# Fitting a nanobody to a cupin protein

A protein surface that mixes charged, polar and oily side chains poses a chemical problem. A binder must cover the oily patches while finding partners for the polar groups it takes away from water. Here the target is a quercetin dioxygenase-like cupin family protein from Deinococcaceae, and the binder is a 123-residue nanobody.

Target sequence: MRVDRLFDSVHLEPGPGFRVRPFSGEHSTALHFHLEAGAVAAEHAHPHEQLTVILRGELEYVLEGETRVLRAGDAVFVPGNARHGGRALSEVEALEFFTPVREDLMQKLAVAEAVSSSAESSLH

Starting binder: QVQLQESGGGLVQPGGSLRLSCAASGDISGINEFGWYRQAPGHQRELVAVKFNDGFILYTESVKGRFTISRDNARKMVYLQMNSLKPEDTAVYYCNAVRYIGSPRTRDKYEYWGQGTQVTVSS

Structure prediction before any mutation:
Amino acid sequence: MRVDRLFDSVHLEPGPGFRVRPFSGEHSTALHFHLEAGAVAAEHAHPHEQLTVILRGELEYVLEGETRVLRAGDAVFVPGNARHGGRALSEVEALEFFTPVREDLMQKLAVAEAVSSSAESSLH
Amino acid sequence: QVQLQESGGGLVQPGGSLRLSCAASGDISGINEFGWYRQAPGHQRELVAVKFNDGFILYTESVKGRFTISRDNARKMVYLQMNSLKPEDTAVYYCNAVRYIGSPRTRDKYEYWGQGTQVTVSS
């Protein structure tokens, strides 16, 4: 059994007030996504398809030029290579799911975690 | 083969600034990451900053807002601008480059390191 404390462990910070942590299986990635009020998830694209589920807060979301406000319980499908981004109207917490695996994010997380593990080992 | 050479270290007073430079030479095509690490006496080498070839940047928490990593691809240079320096920043600073060879899921990781440059923050 492989278990991760997805919400409470080290996060990557793609921008100010924007934090993410990926967790991957063999074919998919789950991502904890957190925005402070007013923070921006910059518009971007990737080949992975994406499902975003809002757990808390209000997110002004842009997908291929269409803008909507998403709230708790809302889900959005992002096709592969579609441009998307958002701006937090309040503090936002969400889960995102990708297929295939977001190897780009997993590589970045591996670097961040390796530094943390080395620091703890040096105390022995 | 990739060779890295750091410069710009020295002695500076608290609150001061330094700019470290890293000259990359050899076959730098396919380098995925450039970074700066540091090692203080009695400590293990720790990440300071990494810049990925897709533009993503990671900083260790203690330097966020004070240090900036940048890259000049045309000149094959990587920089670390260090502002608001503190005595705790005293260390040997190393330039690092990483190349991955193979498929995205099974890639071998090759690391390259410079010789290091000393930064000392003391009044």

All structures and binding outcomes here are computed, and none has been measured. Numbering runs sequentially along each chain and follows no antibody scheme. Each candidate is made from, and compared with, the best design so far, called the baseline. The first baseline is the starting binder, which has no reliably predicted placement on the target.

## The CDR3 loop

Candidate 1. Is binding impaired by R105S in the binder's CDR3?

Result: No, predicted binding is about the same. The edit trades a long, positive side chain for a small, neutral one. Neither version settles on the target, so there are no dependable contacts to compare. The baseline keeps R105.

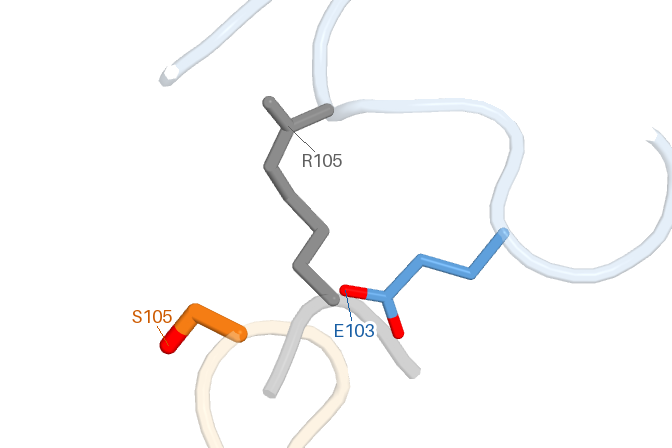
R105S near target E103, with the old binder laid onto the new pose; in close-ups the old side chain is gray, the new one orange and target residues blue. Throughout, dashed lines are the polar contacts of just the one model drawn; only those that persist from model to model count as bonds in the text.

## Along CDR2

Candidate 2. Should F56Y, in CDR2, be avoided?

Result: No, it boosts predicted binding. With F56 the binder has no convincing placement. Y56 rests against target L12 and K108 and hydrogen-bonds to the backbone of target E13. Tyrosine keeps the aromatic ring and adds a hydroxyl, which plausibly fixes the ring in place through that bond. F56Y enters the baseline.

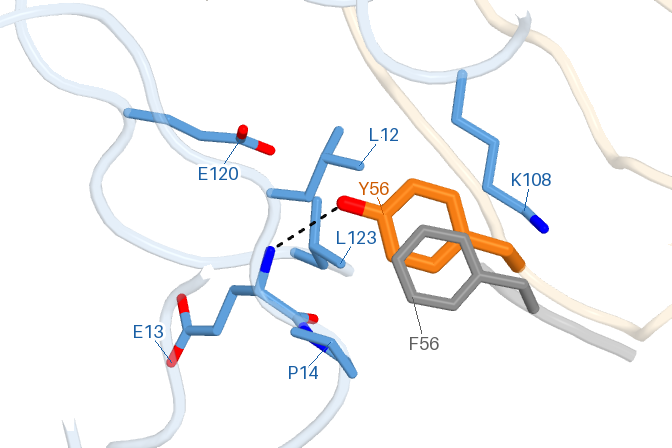
F56Y with target L12, E13, P14 and K108.

Candidate 3. What does L58I, also in CDR2, do to binding?

Result: It enhances binding in the model. Both leucine and isoleucine lie against V111 and A112, an oily patch on the target's helix, so the contacts alone do not explain the gain. Isoleucine branches closer to the backbone and may fit the patch more snugly. L58I is carried forward.

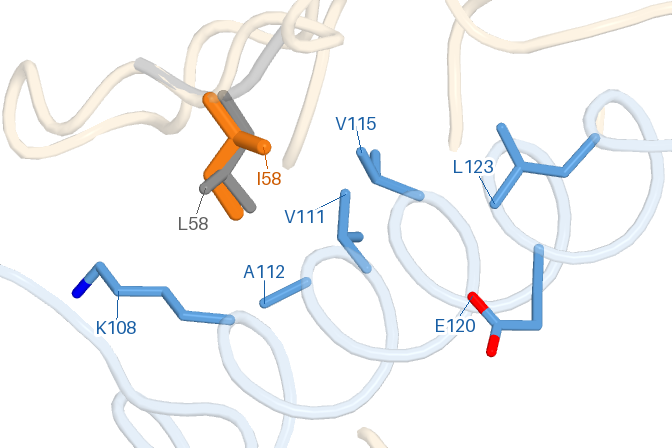
L58I with target K108, V111, A112 and V115.

Candidate 4. Would Y56S likely compromise the binder's hold on the target?

Result: Yes, the predicted hold is far weaker. Y56 touches target L12, E13 and K108 and bonds to the E13 backbone, whereas the serine version has no dependable placement. Serine retains a hydroxyl but probably lacks the reach and packing surface that the ring provides. Y56 stays.

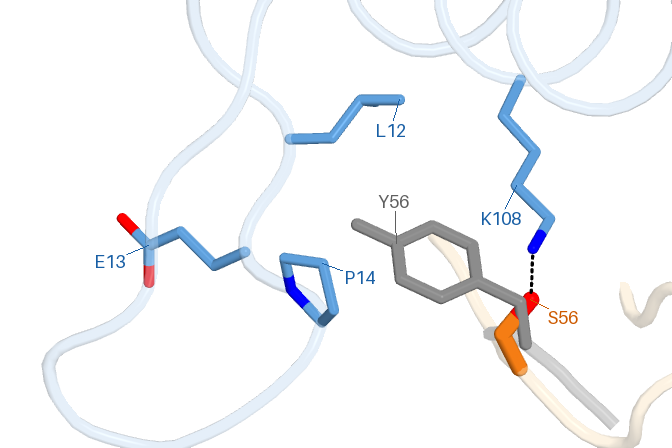
Y56S with target L12, E13, P14 and K108.

Candidate 5. If you tried F52D in CDR2, what would you anticipate?

Result: A steep decline in predicted binding. F52 lies across Q107, K108 and V111 on the target helix, and with aspartate the model no longer places the binder confidently. Glutamine and lysine have polar tips, but their hydrocarbon stems offer packing surface that a short, charged side chain probably cannot use. F52 is retained.

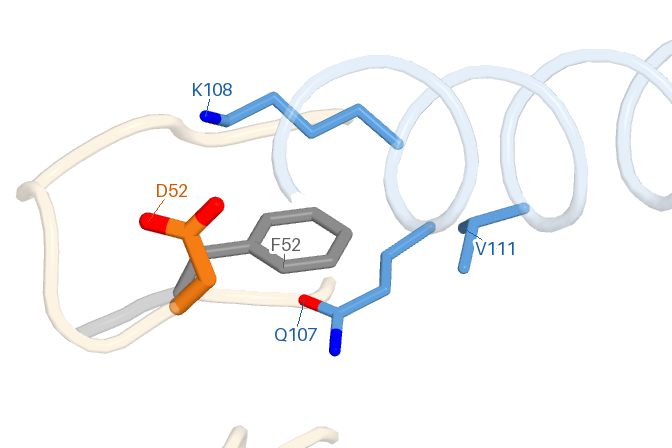
F52D with target Q107, K108 and V111, the variant laid onto the earlier design's pose.

Candidate 6. Is binding impaired by I58V?

Result: Yes, it is predicted to be impaired. I58 reaches target V111 and A112, while V58 touches only A112. The binder shifts, and its Y56 stops packing against target E13. Valine is one carbon smaller and may leave the patch underfilled. The baseline keeps I58.

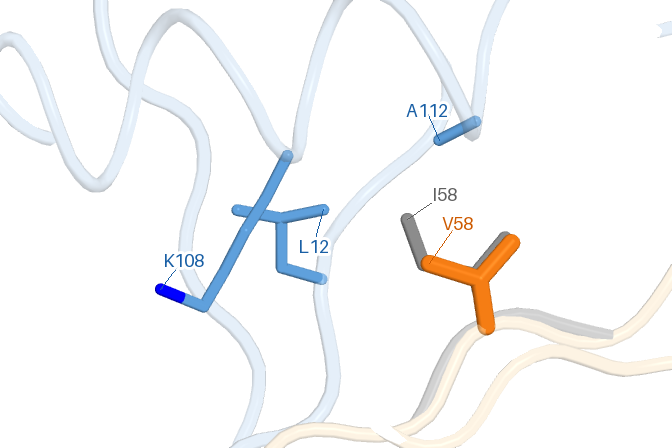
I58V with target L12, K108 and A112, the old binder laid onto the new pose.

Candidate 7. Should F52I be avoided?

Result: Yes, predicted binding drops sharply. The phenylalanine contacts with target Q107, K108 and V111 give way to an uncertain placement. Isoleucine is oily and uncharged, so this result suggests that hydrophobicity alone is insufficient here and that shape matters. F52 stays.

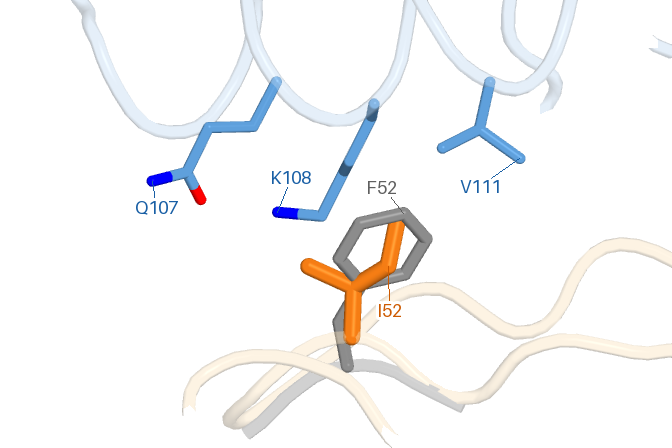
F52I with target Q107, K108 and V111, the variant laid onto the earlier design's pose.

Candidate 8. What does F52M do to binding?

Result: It severely impairs modelled binding. Methionine is long and flexible and can often stand in for phenylalanine, yet this version finds no reliable seat on the target. A flat, rigid ring seems better able to span target Q107, K108 and V111. The baseline is unchanged.

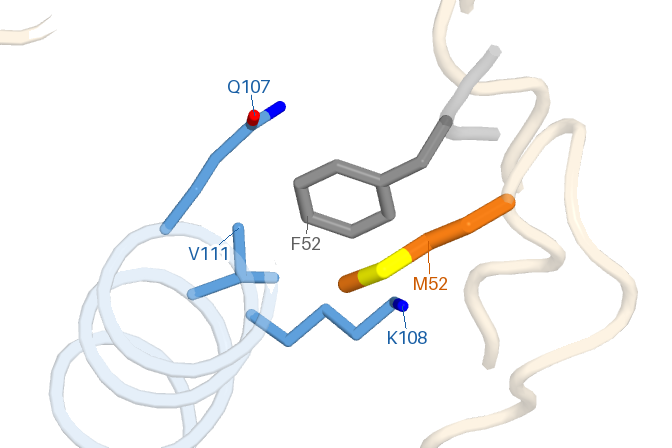
F52M with target Q107, K108 and V111.

## Across the three CDR loops

Candidate 9. Would F52T in CDR2, together with P104Y in CDR3, likely compromise the binder's hold?

Result: Yes, the hold is expected to weaken greatly. In the baseline, F52 covers its helix patch and P104 touches target E103; the candidate cannot be placed with confidence. Losing the ring at 52 could be enough, given the other replacements there, but the effect of P104Y cannot be separated out. Neither edit is kept.

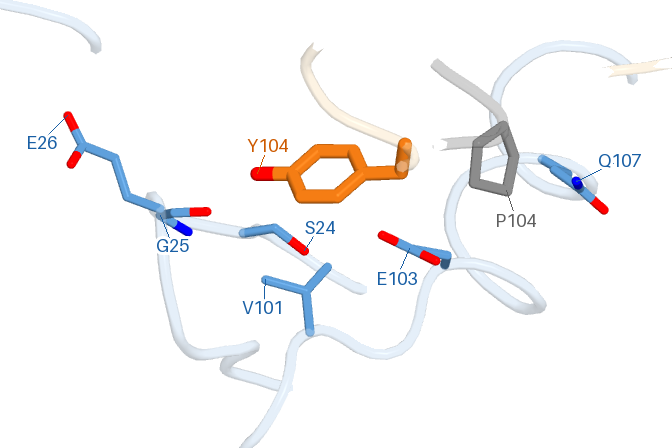
P104Y with target E26, V101, E103 and Q107, the variant laid onto the earlier design's pose.

Candidate 10. If you tried D54W in CDR2, what would you anticipate?

Result: A large decline in computed binding. D54 forms a salt bridge with target K108, the lysine that binder F52 and Y56 also touch. Tryptophan removes the negative charge and adds considerable bulk, and either change could explain why no clear binding arrangement remains. D54 stays.

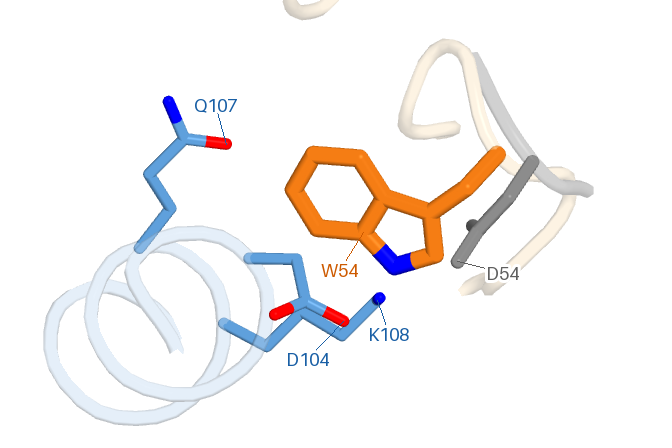
D54W with target D104, Q107 and K108, the variant laid onto the earlier design's pose.

Candidate 11. Is binding impaired by E33Y in CDR1 combined with E111D in CDR3?

Result: Not at all; predicted binding is enhanced. E33 only grazes target Q107 and V111, whereas Y33 packs against V111. Binder position 111 makes no lasting target contact with either acid. Elsewhere, binder R107 gains a salt bridge to target E103.

An aromatic ring should suit the oily valine better than a carboxylate does, but neither edit is tried alone, so the credit belongs to the pair. Both enter the baseline.

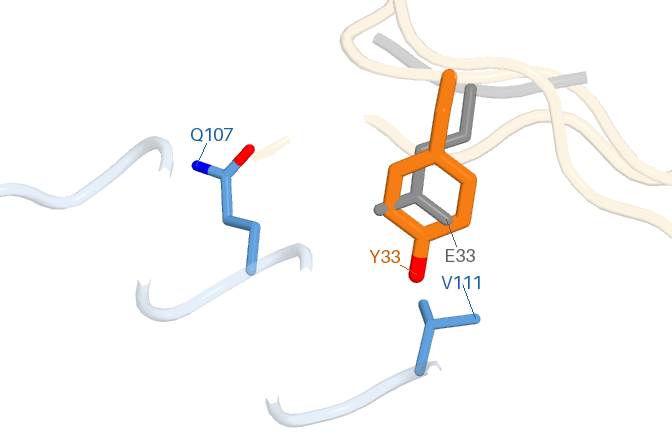
E33Y with target Q107 and V111.

Candidate 12. Should I57K, in CDR2, be avoided?

Result: Not necessarily; it is predicted to be about neutral. Neither side chain engages the target steadily, which may explain why so large a chemical change is tolerated. In CDR3, binder R105 picks up contact with target E26, while binder R107 stops packing against target E103. With no clear gain, the baseline keeps I57.

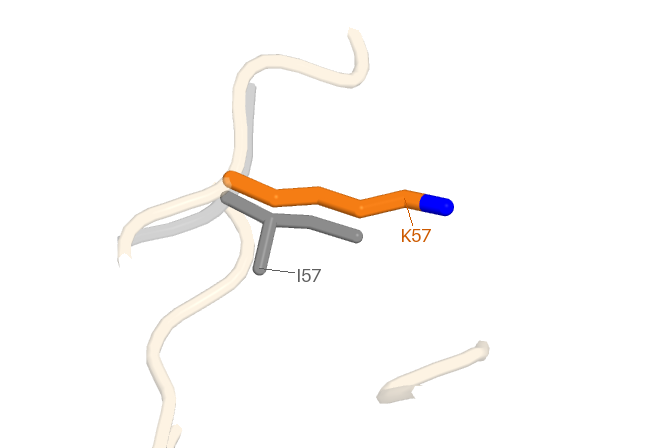
I57K, with no target residue close enough to be drawn.

Candidate 13. What do D54E and Y56E, made together in CDR2, do to binding?

Result: They greatly impair predicted binding. In this baseline, D54 pairs with target K108, and Y56 touches target L12, E13, P14 and K108 while bonding to the E13 backbone. With both edits, the placement becomes unreliable.

D54E keeps the charge but lengthens its reach. Y56E removes the ring and may bring a repelling charge near target E13. Their separate effects are unknown, and neither is kept.

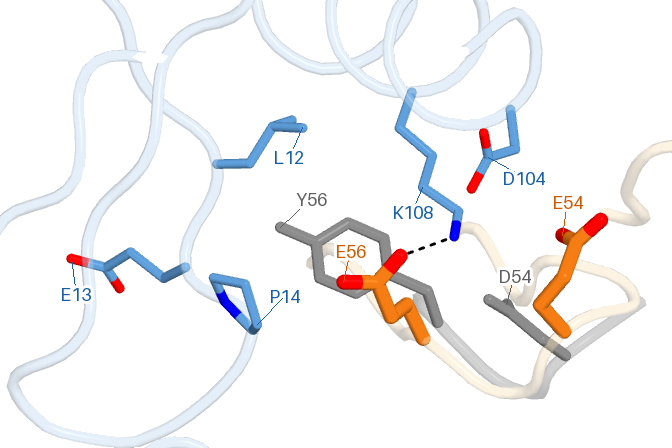
Y56E and D54E with target L12, E13, P14, D104 and K108.

Candidate 14. Would P104V, in CDR3, likely compromise the binder's hold?

Result: Unlikely; the hold is predicted to tighten. P104 has no persistent target contact in this baseline. V104 packs against target M106 and Q107, and its backbone hydrogen-bonds to target E103. Unlike proline, valine has a backbone NH to donate, which may enable that bond.

The binder also shifts. Its R107 loses both packing and salt bridge with target E103, and its R105 comes close to the like-charged target R2. The new contacts apparently outweigh these costs, and P104V joins the baseline.

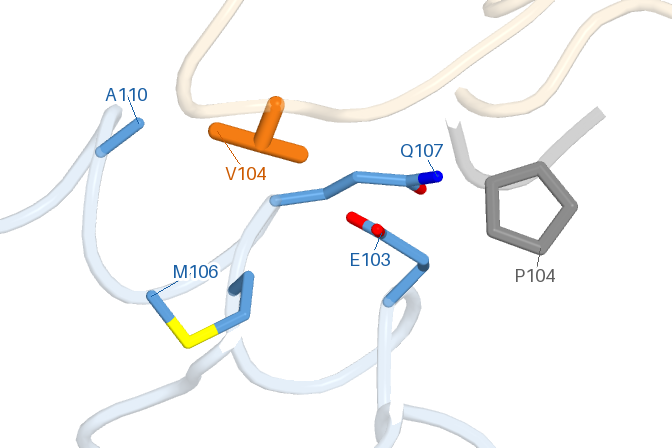
P104V with target E103, M106, Q107 and A110, the old binder laid onto the new pose.

Candidate 15. If you tried N32K in CDR1, what would you anticipate?

Result: A decline in predicted binding. N32 rests against target Q107, while K32 finds no steady partner, and the binder moves. Its framework residue L47 switches from target V115 to V111, and its F52 loses target Q107. Binder Y56 gains contact with target P14 and L105 but loses its hydrogen bond to the E13 backbone.

The compact, neutral asparagine may help keep neighboring contacts aligned. N32 stays.

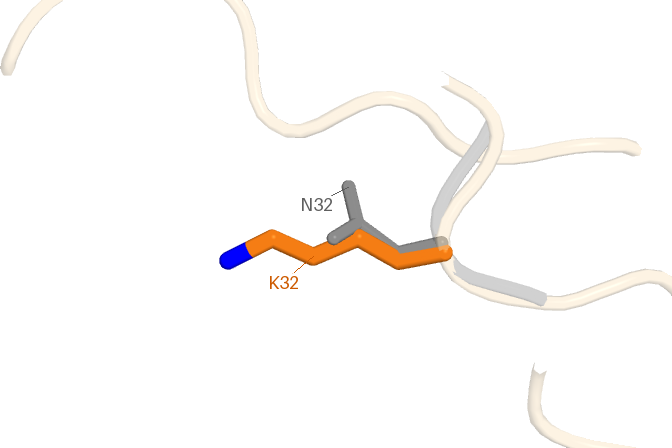
N32K, with the old binder laid onto the new pose and no target residue close enough to be drawn.

## CDR2 side chains

Candidate 16. Is binding impaired by Y56K?

Result: Yes, severely, according to the prediction. Y56 packs against target L12, E13 and K108 and bonds to the E13 backbone; with lysine, the model finds no trustworthy placement. Lysine can donate hydrogen bonds, but it has no ring and may be repelled by target K108. Taken together, the variants at 56 suggest that both ring and hydroxyl matter. Y56 remains.

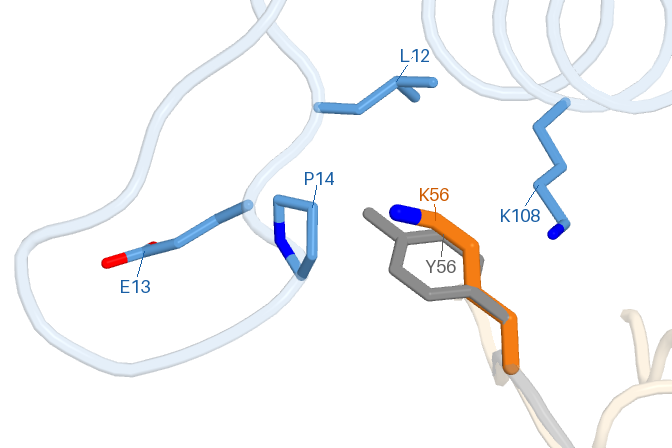
Y56K with target L12, E13, P14 and K108, the variant laid onto the earlier design's pose.

Candidate 17. Should I58V be avoided in the present baseline?

Result: Yes, modelled binding drops, as it does in candidate 6. This time V58 keeps target V111 and touches V115, but loses A112. In neither setting does valine cover V111 and A112 together, which suggests that it is too short for this patch. I58 is retained.

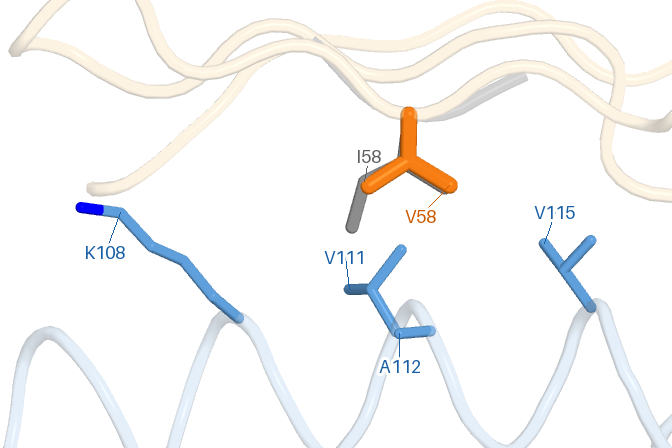
I58V with target K108, V111, A112 and V115.

## The whole interface

The best design is candidate 14, which carries E33Y, F56Y, L58I, P104V and E111D. It is predicted to bind far better than the starting binder, and its interface is modelled with confidence.

Final binder: QVQLQESGGGLVQPGGSLRLSCAASGDISGINYFGWYRQAPGHQRELVAVKFNDGYIIYTESVKGRFTISRDNARKMVYLQMNSLKPEDTAVYYCNAVRYIGSVRTRDKYDYWGQGTQVTVSS

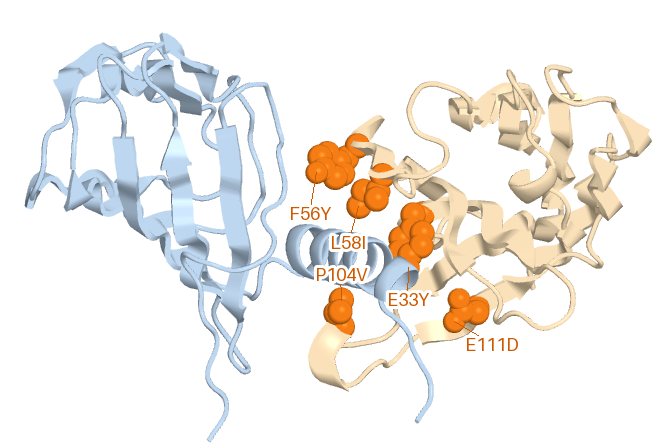
The whole final complex, with the target pale blue, the binder pale orange and the side chains that differ from the start as orange spheres.

## What this target wants from a binder

The predictions favor an interface centered on CDR2 and the target helix running from E103 to V115. Binder position 52 calls for phenylalanine, lying across target Q107, K108 and V111. Position 56 calls for tyrosine, which links that helix to the loop at target L12 and E13. Between them, aspartate at 54 pairs with target K108. At 58, isoleucine suits the target's V111 and A112 better than leucine or valine.

Around this core, the models favor valine over proline at binder 104, for packing and a backbone hydrogen bond, and asparagine over lysine at 32. Binder Y33 and V50 cover target V111, though Y33 is tested only alongside E111D. Binder L47 meets target V115, and binder Y100 meets target Q107. Position 57 appears more tolerant.

The predictions argue against giving up the ring at 52 or 56, even for an oily or hydrogen-bonding substitute. They also disfavor tryptophan in place of the acid at 54, and shortening the side chain at 58.